# Nanobody mutations at the interface with a nucleotidyltransferase domain-containing protein

The target was a nucleotidyltransferase domain-containing protein from Bacteroidota.

Target sequence, possibly a single domain: MENTLNSLISSLKLLSNNKCYLFGSIIDENRNLKNDIDILILYKNENEPKIIREKLDQILILFPIHIIFLTYEEEDELNFIQRVNAVLI

Starting nanobody, numbered sequentially along the chain: QVQLQESGGGLVQAGGSLRLSCAASGYTSSIYGMGWYRQAPGKEREFVAAINRVGSINYADSVKGRFTISRDNAKNTVYLQMNSLKPEDTAVYYCAAGSVREGIQLYWGQGTQVTVSS

In silico complex, binder last:
């Protein structure tokens, strides 16, 4: 009976054209602070966020997951990954 | 930890109905969402329906309009009412629960067989 993070990671890896990152309080040592799971997905085409969300909702509905979508250009401008110490999946 | 026990499977004729139950026990306060997945022989496990703590519900297109998921919070139990059953619905039905107590945890039941005869 498993887990878990591996199943989520496997689902995200099916997104062959997208880099996916974990960030936020899920990695906090003090697990009492937050229960939400924050995921960043980088994309190129405008229709990708809708397609990706539909594909992932079947597993992600079981968890309190928040997905943020940024284009690669937006990430280059914002440097969000570094700012939140996001970890590549 | 969380344990899941399914019940309600069996043999039914096409057009009939079954109601599956999945009771959660153990550390149930950590469960965020629960749902049903199924696996037919020779096929991959596929999503059927799920419901979560904030009231979101989702169904696979193949069962929409025929199946209804519901939750009894007091009993930590989810139900799948399956109407207008078809031979294509024949599968082992698994309950799943998602928890975030120590990271991301996905729990599975042992499964219950549903067989729909023509």
């Amino acid at each position: 009976m498993e887990n878990t993070l591996n199943s989520l990671i496997s689902s995200l890896k099916l997104l062959s054209n997208n880099k996916c990152y974990l960030f936020g309080s899920i990695i906090d040592e003090n697990r009492n602070l937050k229960n939400d799971i924050d995921i960043l997905i980088l994309y190129k085409n405008e229709n990708e966020p809708k397609i990706i969300r539909e594909k992932l909702d079947q597993i992600l509905i079981l968890f309190p997951i928040h997905i943020i979508f940024l284009t690669y250009e937006e990430e280059d401008e914002l440097n969000f990954i570094q700012r939140v110490n996001a970890v590549l999946i | 930890q969380v344990q899941l026990q399914e019940s309600g499977g069996g043999l039914v004729q096409a057009g009939g109905s079954l109601r599956l139950s999945c009771a959660a026990s153990g550390y149930t306060s950590s469960i965020y969402g629960m749902g049903w997945y199924r696996q037919a022989p020779g096929k991959e496990r596929e999503f059927v329906a799920a419901i979560n703590r904030v009231g979101s519900i989702n169904y696979a297109d193949s069962v929409k309009g025929r199946f209804t998921i519901s939750r009894d919070n007091a009993k930590n139990t989810v139900y799948l009412q399956m109407n207008s059953l078809k031979p294509e619905d024949t599968a082992v039905y698994y309950c799943a629960a998602g928890s975030v107590r120590e990271g991301i945890q996905l729990y599975w039941g042992q499964g219950t067989q549903v067989t729909v005869s023509s």

All structures and binding effects were computed, and none of these binders was made or assayed.

## CDR1 and CDR3

Trial 1 introduced Y32L in the binder's CDR1 and gave a large predicted loss in binding. Tyr32 had packed against target Leu62, Phe63 and Pro64, whereas the variant could not be placed reliably on the target. The broad aromatic ring probably covered this hydrophobic stretch in a way that leucine could not.

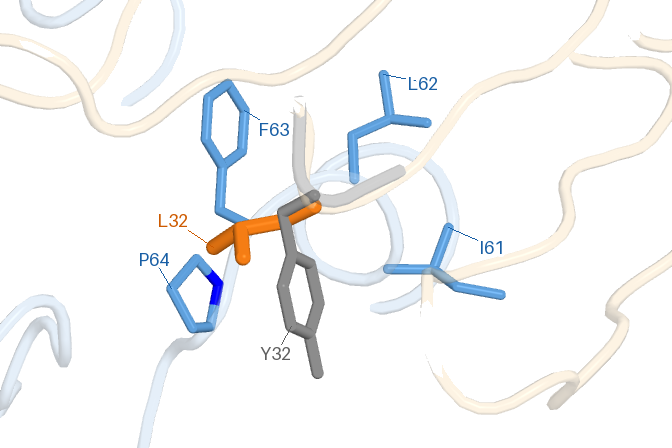
Y32L overlaid on the earlier pose near target Leu62, Phe63 and Pro64, with the old side chain gray, the new one orange and target residues blue. Dashes in these pictures mark polar contacts in a single prediction; the description keeps to bonds found in a majority of the models.

Trial 2 combined G33S in CDR1 with G103N in CDR3 and was predicted to impair binding severely. Binder Gly33 had formed a backbone-to-backbone hydrogen bond with target Leu62, while Gly103 had no steady contact. No dependable pose emerged, and neither mutation could be blamed individually.

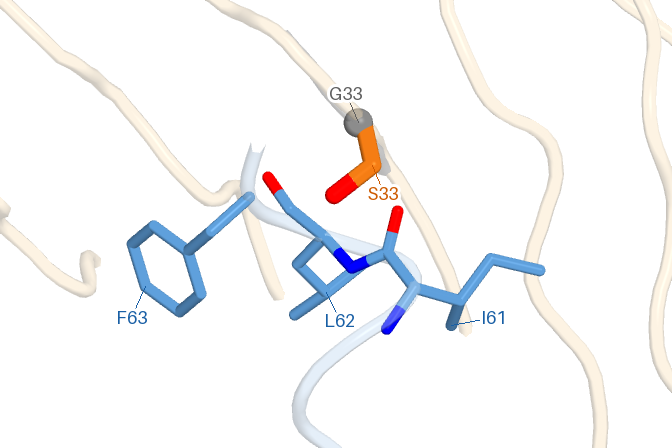
G33S overlaid on the earlier pose, beside target Ile61, Leu62 and Phe63.

In trial 3, G33N/G103S was expected to yield a much weaker binder than the starting design. The variant's placement was uncertain, leaving the fate of the bond to target Leu62 unknown. Glycine permits close approaches and unusual backbone angles, either of which might have mattered.

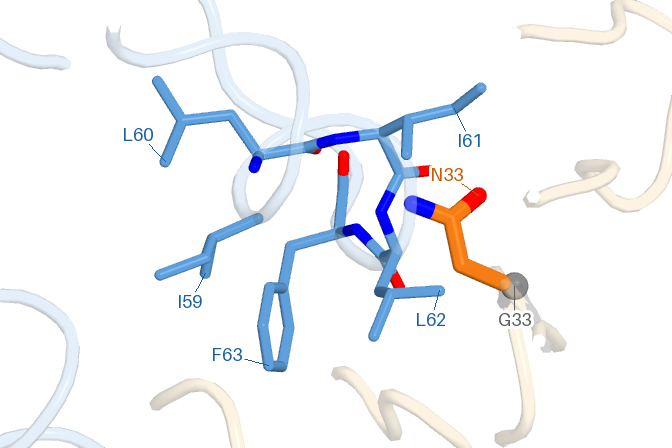
G33N overlaid on the earlier pose, beside target Ile59 through Phe63.

G33H/G103T, in trial 4, also brought a large predicted loss, with no well-defined complex. Histidine may have crowded the backbone around target Leu62, or branched threonine may have distorted CDR3.

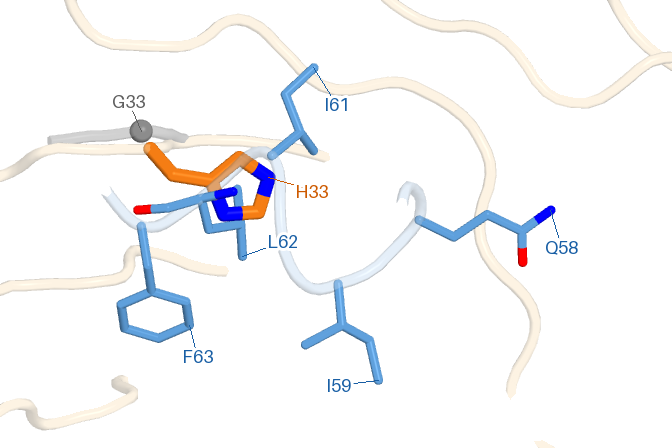
G33H overlaid on the earlier pose, near target Gln58, Ile61 and Leu62.

Trial 5 placed V100Y/Y107M in CDR3 and was predicted to impair binding. Binder Val100 had rested on target Pro64, and Tyr107 had lacked a steady partner. Tyrosine was possibly too bulky at position 100, but the modelled pose was too uncertain to show this.

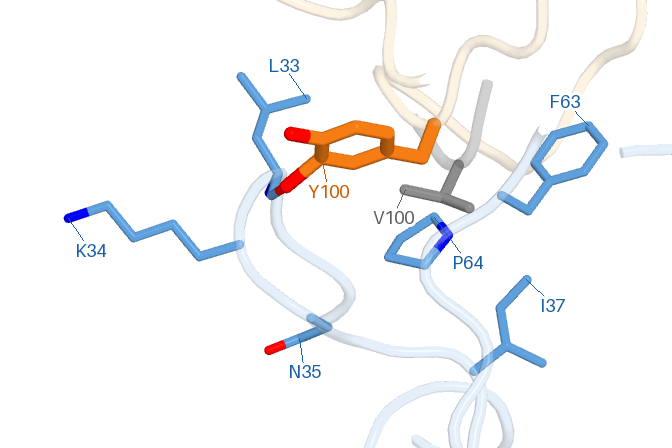
V100Y with target Asn35, Ile37, Phe63 and Pro64.

The CDR3 pair Q105L/L106Q produced a predicted loss in trial 6, so the starting design remained the best design so far. Binder Gln105 had packed against target Thr4, and Leu106 against target Phe63. The new contacts could not be established, although a polar amide would plausibly suit that phenyl ring less well than leucine.

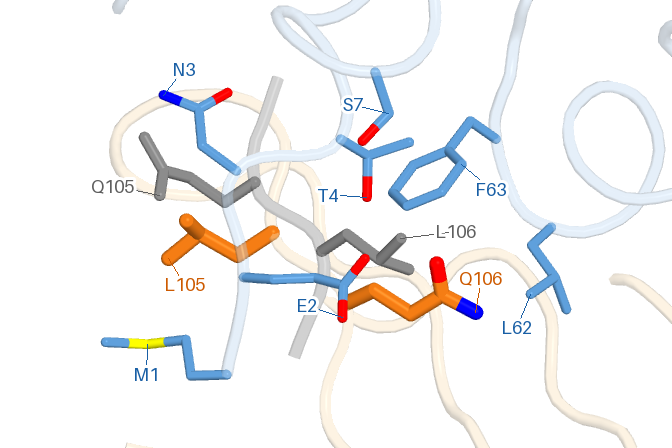
Q105L/L106Q with target Met1 through Thr4, Leu62 and Phe63.

## CDR2 and the contacts along target Asp57 to Pro64

Trial 7 introduced I57M/N58L in CDR2 and gave a predicted gain. Binder residue 57 only grazed target Ile61, both before and after. Asn58 had brushed target Asp57 and Ile61, whereas Leu58 packed against both and against target Gln58. The pose shifted, and framework Tyr37 lost its hydrogen bond to the backbone of target Gln58. Added nonpolar packing may have outweighed that loss, although the mutations were not tried separately. Both were carried forward.

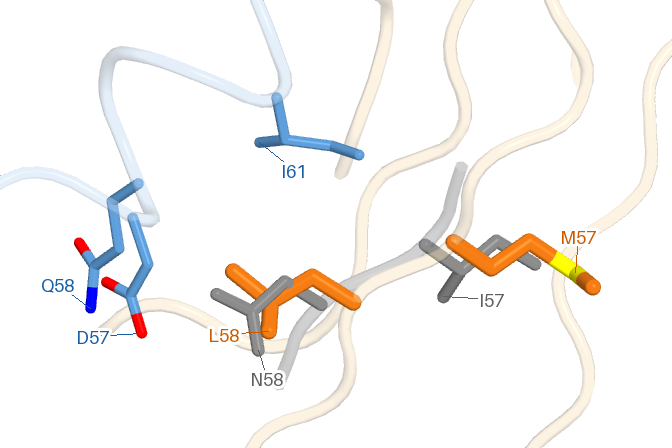
I57M/N58L with target Asp57, Gln58 and Ile61.

Trial 8 added G33S alone, which was predicted to improve binding and was retained. Where glycine had offered only a backbone hydrogen bond, binder Ser33 both bonded to the backbone of target Leu62 and packed against that residue. A small polar side chain apparently fitted here. The loss in trial 2 might therefore have reflected G103N or the absence of the CDR2 mutations.

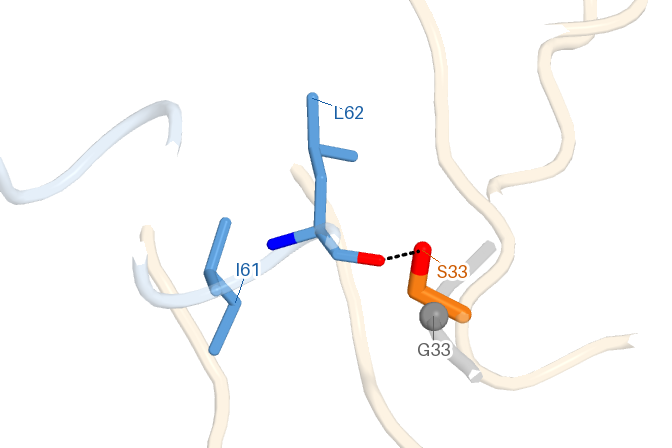
G33S with target Ile61 and Leu62.

With L58W, the trial 9 variant was expected to be a far weaker binder than the best design so far. Leucine's packing against target Asp57, Gln58 and Ile61 gave way to an unreliable pose. Tryptophan is also hydrophobic, so the size and rigid shape of its ring were the likelier problem.

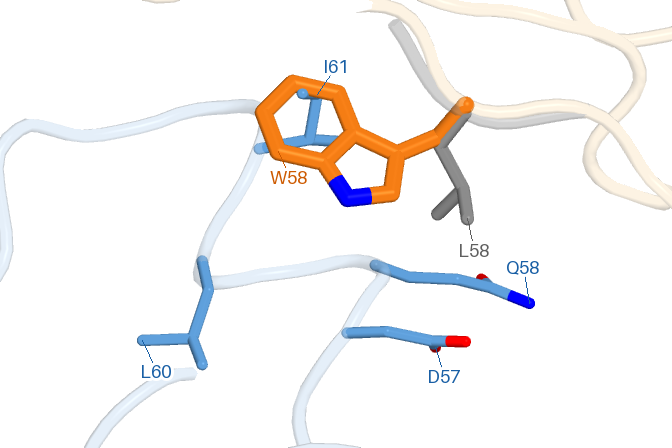
L58W overlaid on the earlier pose, near target Asp57, Gln58, Leu60 and Ile61.

Trial 10, Y32N/L106Y, resulted in a large predicted loss. Binder Tyr32 had covered target Leu62, Phe63 and Pro64, while Leu106 at this stage only skimmed target Thr4, Leu62 and Phe63. The variant found no convincing placement. As in trial 1, removing the ring at position 32 was a plausible cause, though L106Y may have contributed.

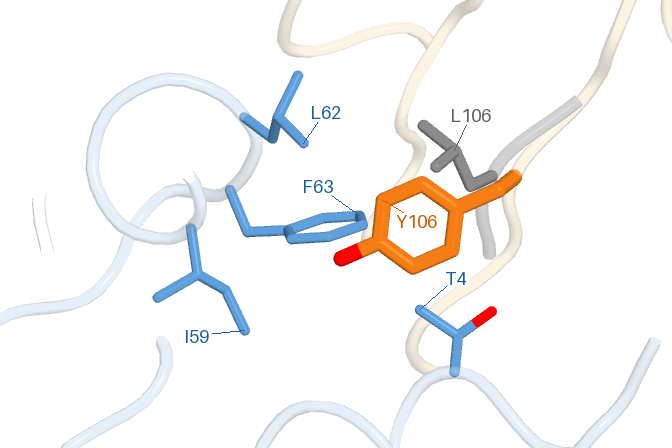
L106Y overlaid on the earlier pose, near target Thr4, Leu62 and Phe63.

In trial 11, S33V was predicted to impair binding greatly. Valine lacks the hydroxyl with which serine could bond to the backbone of target Leu62, and its branched side chain needs more room. Either difference might explain why no trustworthy pose remained.

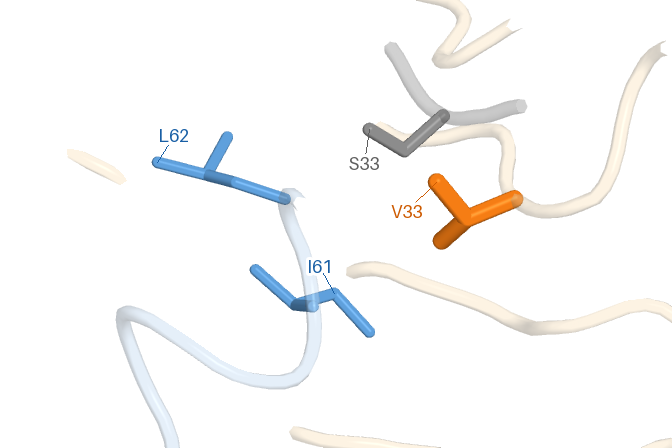
S33V with target Ile61 and Leu62.

## CDR3, the target's N-terminus and neighboring loops

Trial 12 made the CDR3 mutations G98S/I104L and left predicted binding essentially unchanged. Binder Gly98 had lightly touched target Leu62 and Phe63; Ser98 packed against both and hydrogen-bonded to the Leu62 backbone. Binder Leu104 kept isoleucine's contacts with target Thr4, Leu5, Ile37 and Phe63, reached target Leu8, and bonded through its backbone to Thr4.

Nearby, binder Gln105 gained packing against target Asn3, and Leu106 gained a backbone bond with target Glu2 and packing against Thr4. However, binder Asn52 lost its bond to the backbone of target Ile61, perhaps offsetting these additions. Neither mutation was kept.

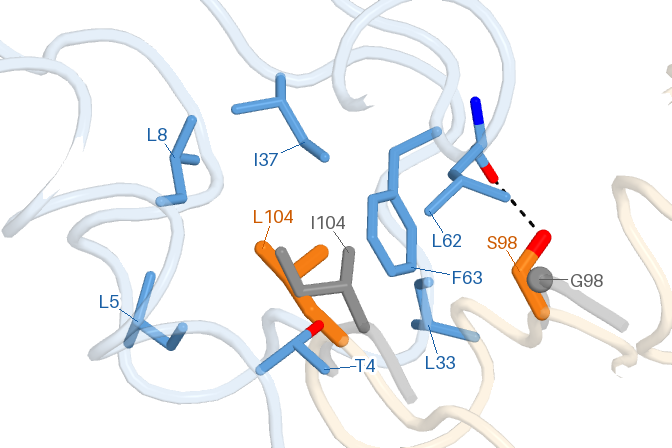
G98S/I104L with target Thr4, Leu5, Leu8, Ile37, Leu62 and Phe63.

The V100I/Q105G variant of trial 13 was expected to be a stronger binder and became the best design so far. Binder Ile100 extended valine's contact with target Pro64 to Asn35, Ile37 and Phe63. Gly105, like the glutamine before it, only brushed the target's N-terminus and Phe63, but its neighbors changed. Binder Ile104 exchanged packing against target Thr4 for backbone-to-backbone bonding with it, while Leu106 bonded likewise to target Glu2 and packed against Thr4.

Isoleucine's extra carbon may have filled the largely nonpolar patch better, and glycine may have let the two backbones align. Their separate contributions were not resolved.

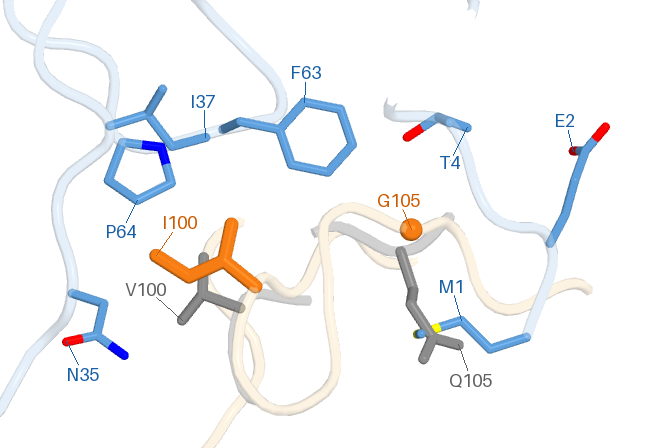
V100I/Q105G with target Glu2, Thr4, Asn35, Ile37, Phe63 and Pro64.

R101Y/I104V led to a predicted loss in trial 14. Binder Arg101 had made no steady contact, whereas Tyr101 packed against target Leu33, and binder Glu102 now met target Ile26 and Ile37. Val104, however, lost isoleucine's bonds to target Thr4 and its packing against Leu5, Ile37 and Phe63. Binder Ile100 also left target Asn35 and Pro64, and Leu106 lost its bond to target Glu2. The loop appeared to have traded its anchoring contacts for less useful ones.

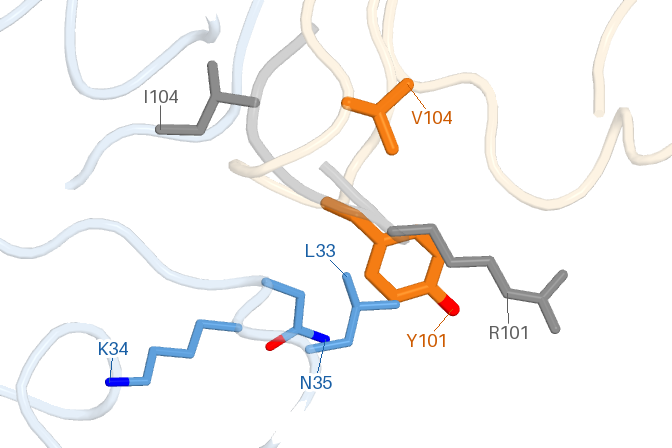
R101Y/I104V near target Leu33, Lys34 and Asn35, with the old binder overlaid on the new pose.

Trial 15, G98L/G105Y, was predicted to impair binding severely. Binder Gly98 had lain lightly against target Leu62 and Phe63, and Gly105 against target Met1 through Thr4 and Phe63. The variant could not be positioned with confidence. These faint contacts may have marked tight spaces with little room for large side chains.

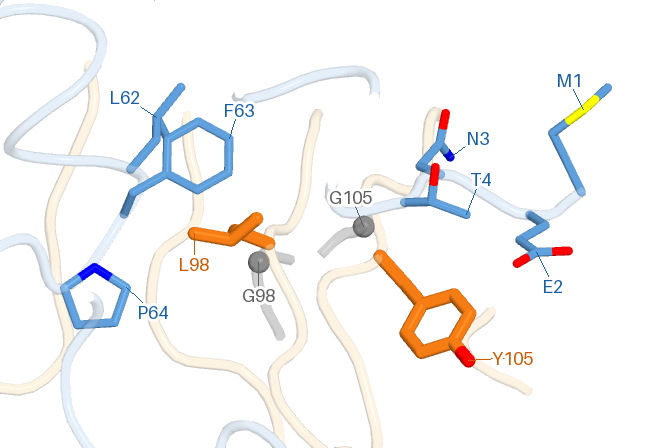
G98L/G105Y with target Met1 through Thr4 and Leu62 through Pro64.

In trial 16, Y107H was expected to make a weaker binder. Tyr107 had packed against target Met1, but histidine held no steady contact. Packing was also lost between framework Phe47 and target Ile61, and between binder Leu106 and target Thr4. The larger tyrosine ring probably suited methionine better and helped seat the loop.

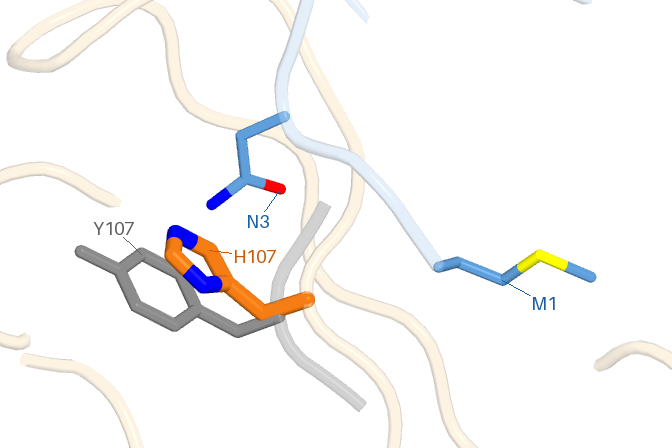
Y107H with target Met1 and Asn3.

Trial 17 introduced G98L/L106M and gave a large predicted loss. Binder Leu106 had bonded to the backbone of target Glu2 and packed against Thr4, Leu62 and Phe63; the variant had no credible pose. Because trial 15 shared G98L, crowding beside target Leu62 and Phe63 was a reasonable suspicion, although that mutation was never isolated.

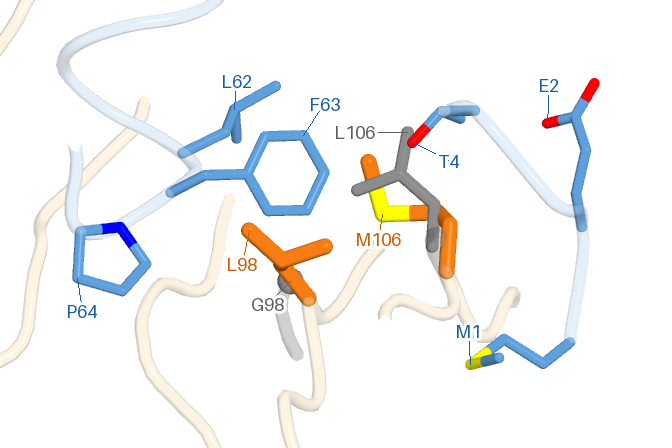
G98L/L106M overlaid on the earlier pose, near target Glu2, Thr4, Leu62 and Phe63.

## The whole interface

The best design overall came from trial 13 and carried G33S/I57M/N58L/V100I/Q105G. It was expected to be a much stronger binder than the starting nanobody, although its interface was modelled with only moderate confidence.

Final sequence: QVQLQESGGGLVQAGGSLRLSCAASGYTSSIYSMGWYRQAPGKEREFVAAINRVGSMLYADSVKGRFTISRDNAKNTVYLQMNSLKPEDTAVYYCAAGSIREGIGLYWGQGTQVTVSS

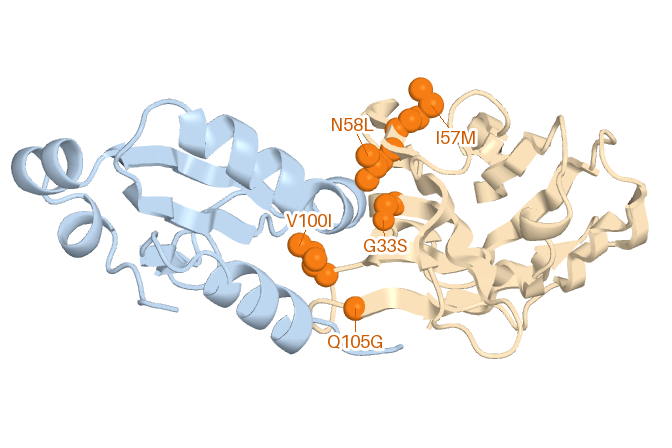
The final complex, with the target pale blue, the binder pale orange and side chains that differ from the start as orange spheres.

The predictions favored a binder that covered target Ile61 through Pro64 with hydrophobic side chains while hydrogen-bonding to the backbone there. On the binder, this meant an aromatic ring at position 32, a small hydroxyl side chain at 33, and leucine at 58 alongside Met57, with Phe47, Ala50 and Asn52 around target Ile61. In CDR3, they favored isoleucines at 100 and 104 against target Ile37 and Phe63, leucine at 106, and tyrosine at 107 against target Met1. Glycine at 105 accompanied backbone pairing with target Glu2 and Thr4.

The predictions argued against leucine at binder position 32, valine at 33, tryptophan at 58 and histidine at 107. Paired mutations also cautioned, less conclusively, against bulky residues at 98, 100 or 105, shortening Ile104, and replacing Gly103 or Leu106. Overall, they favored modest additions to existing contacts that left the binder's backbone close to the target.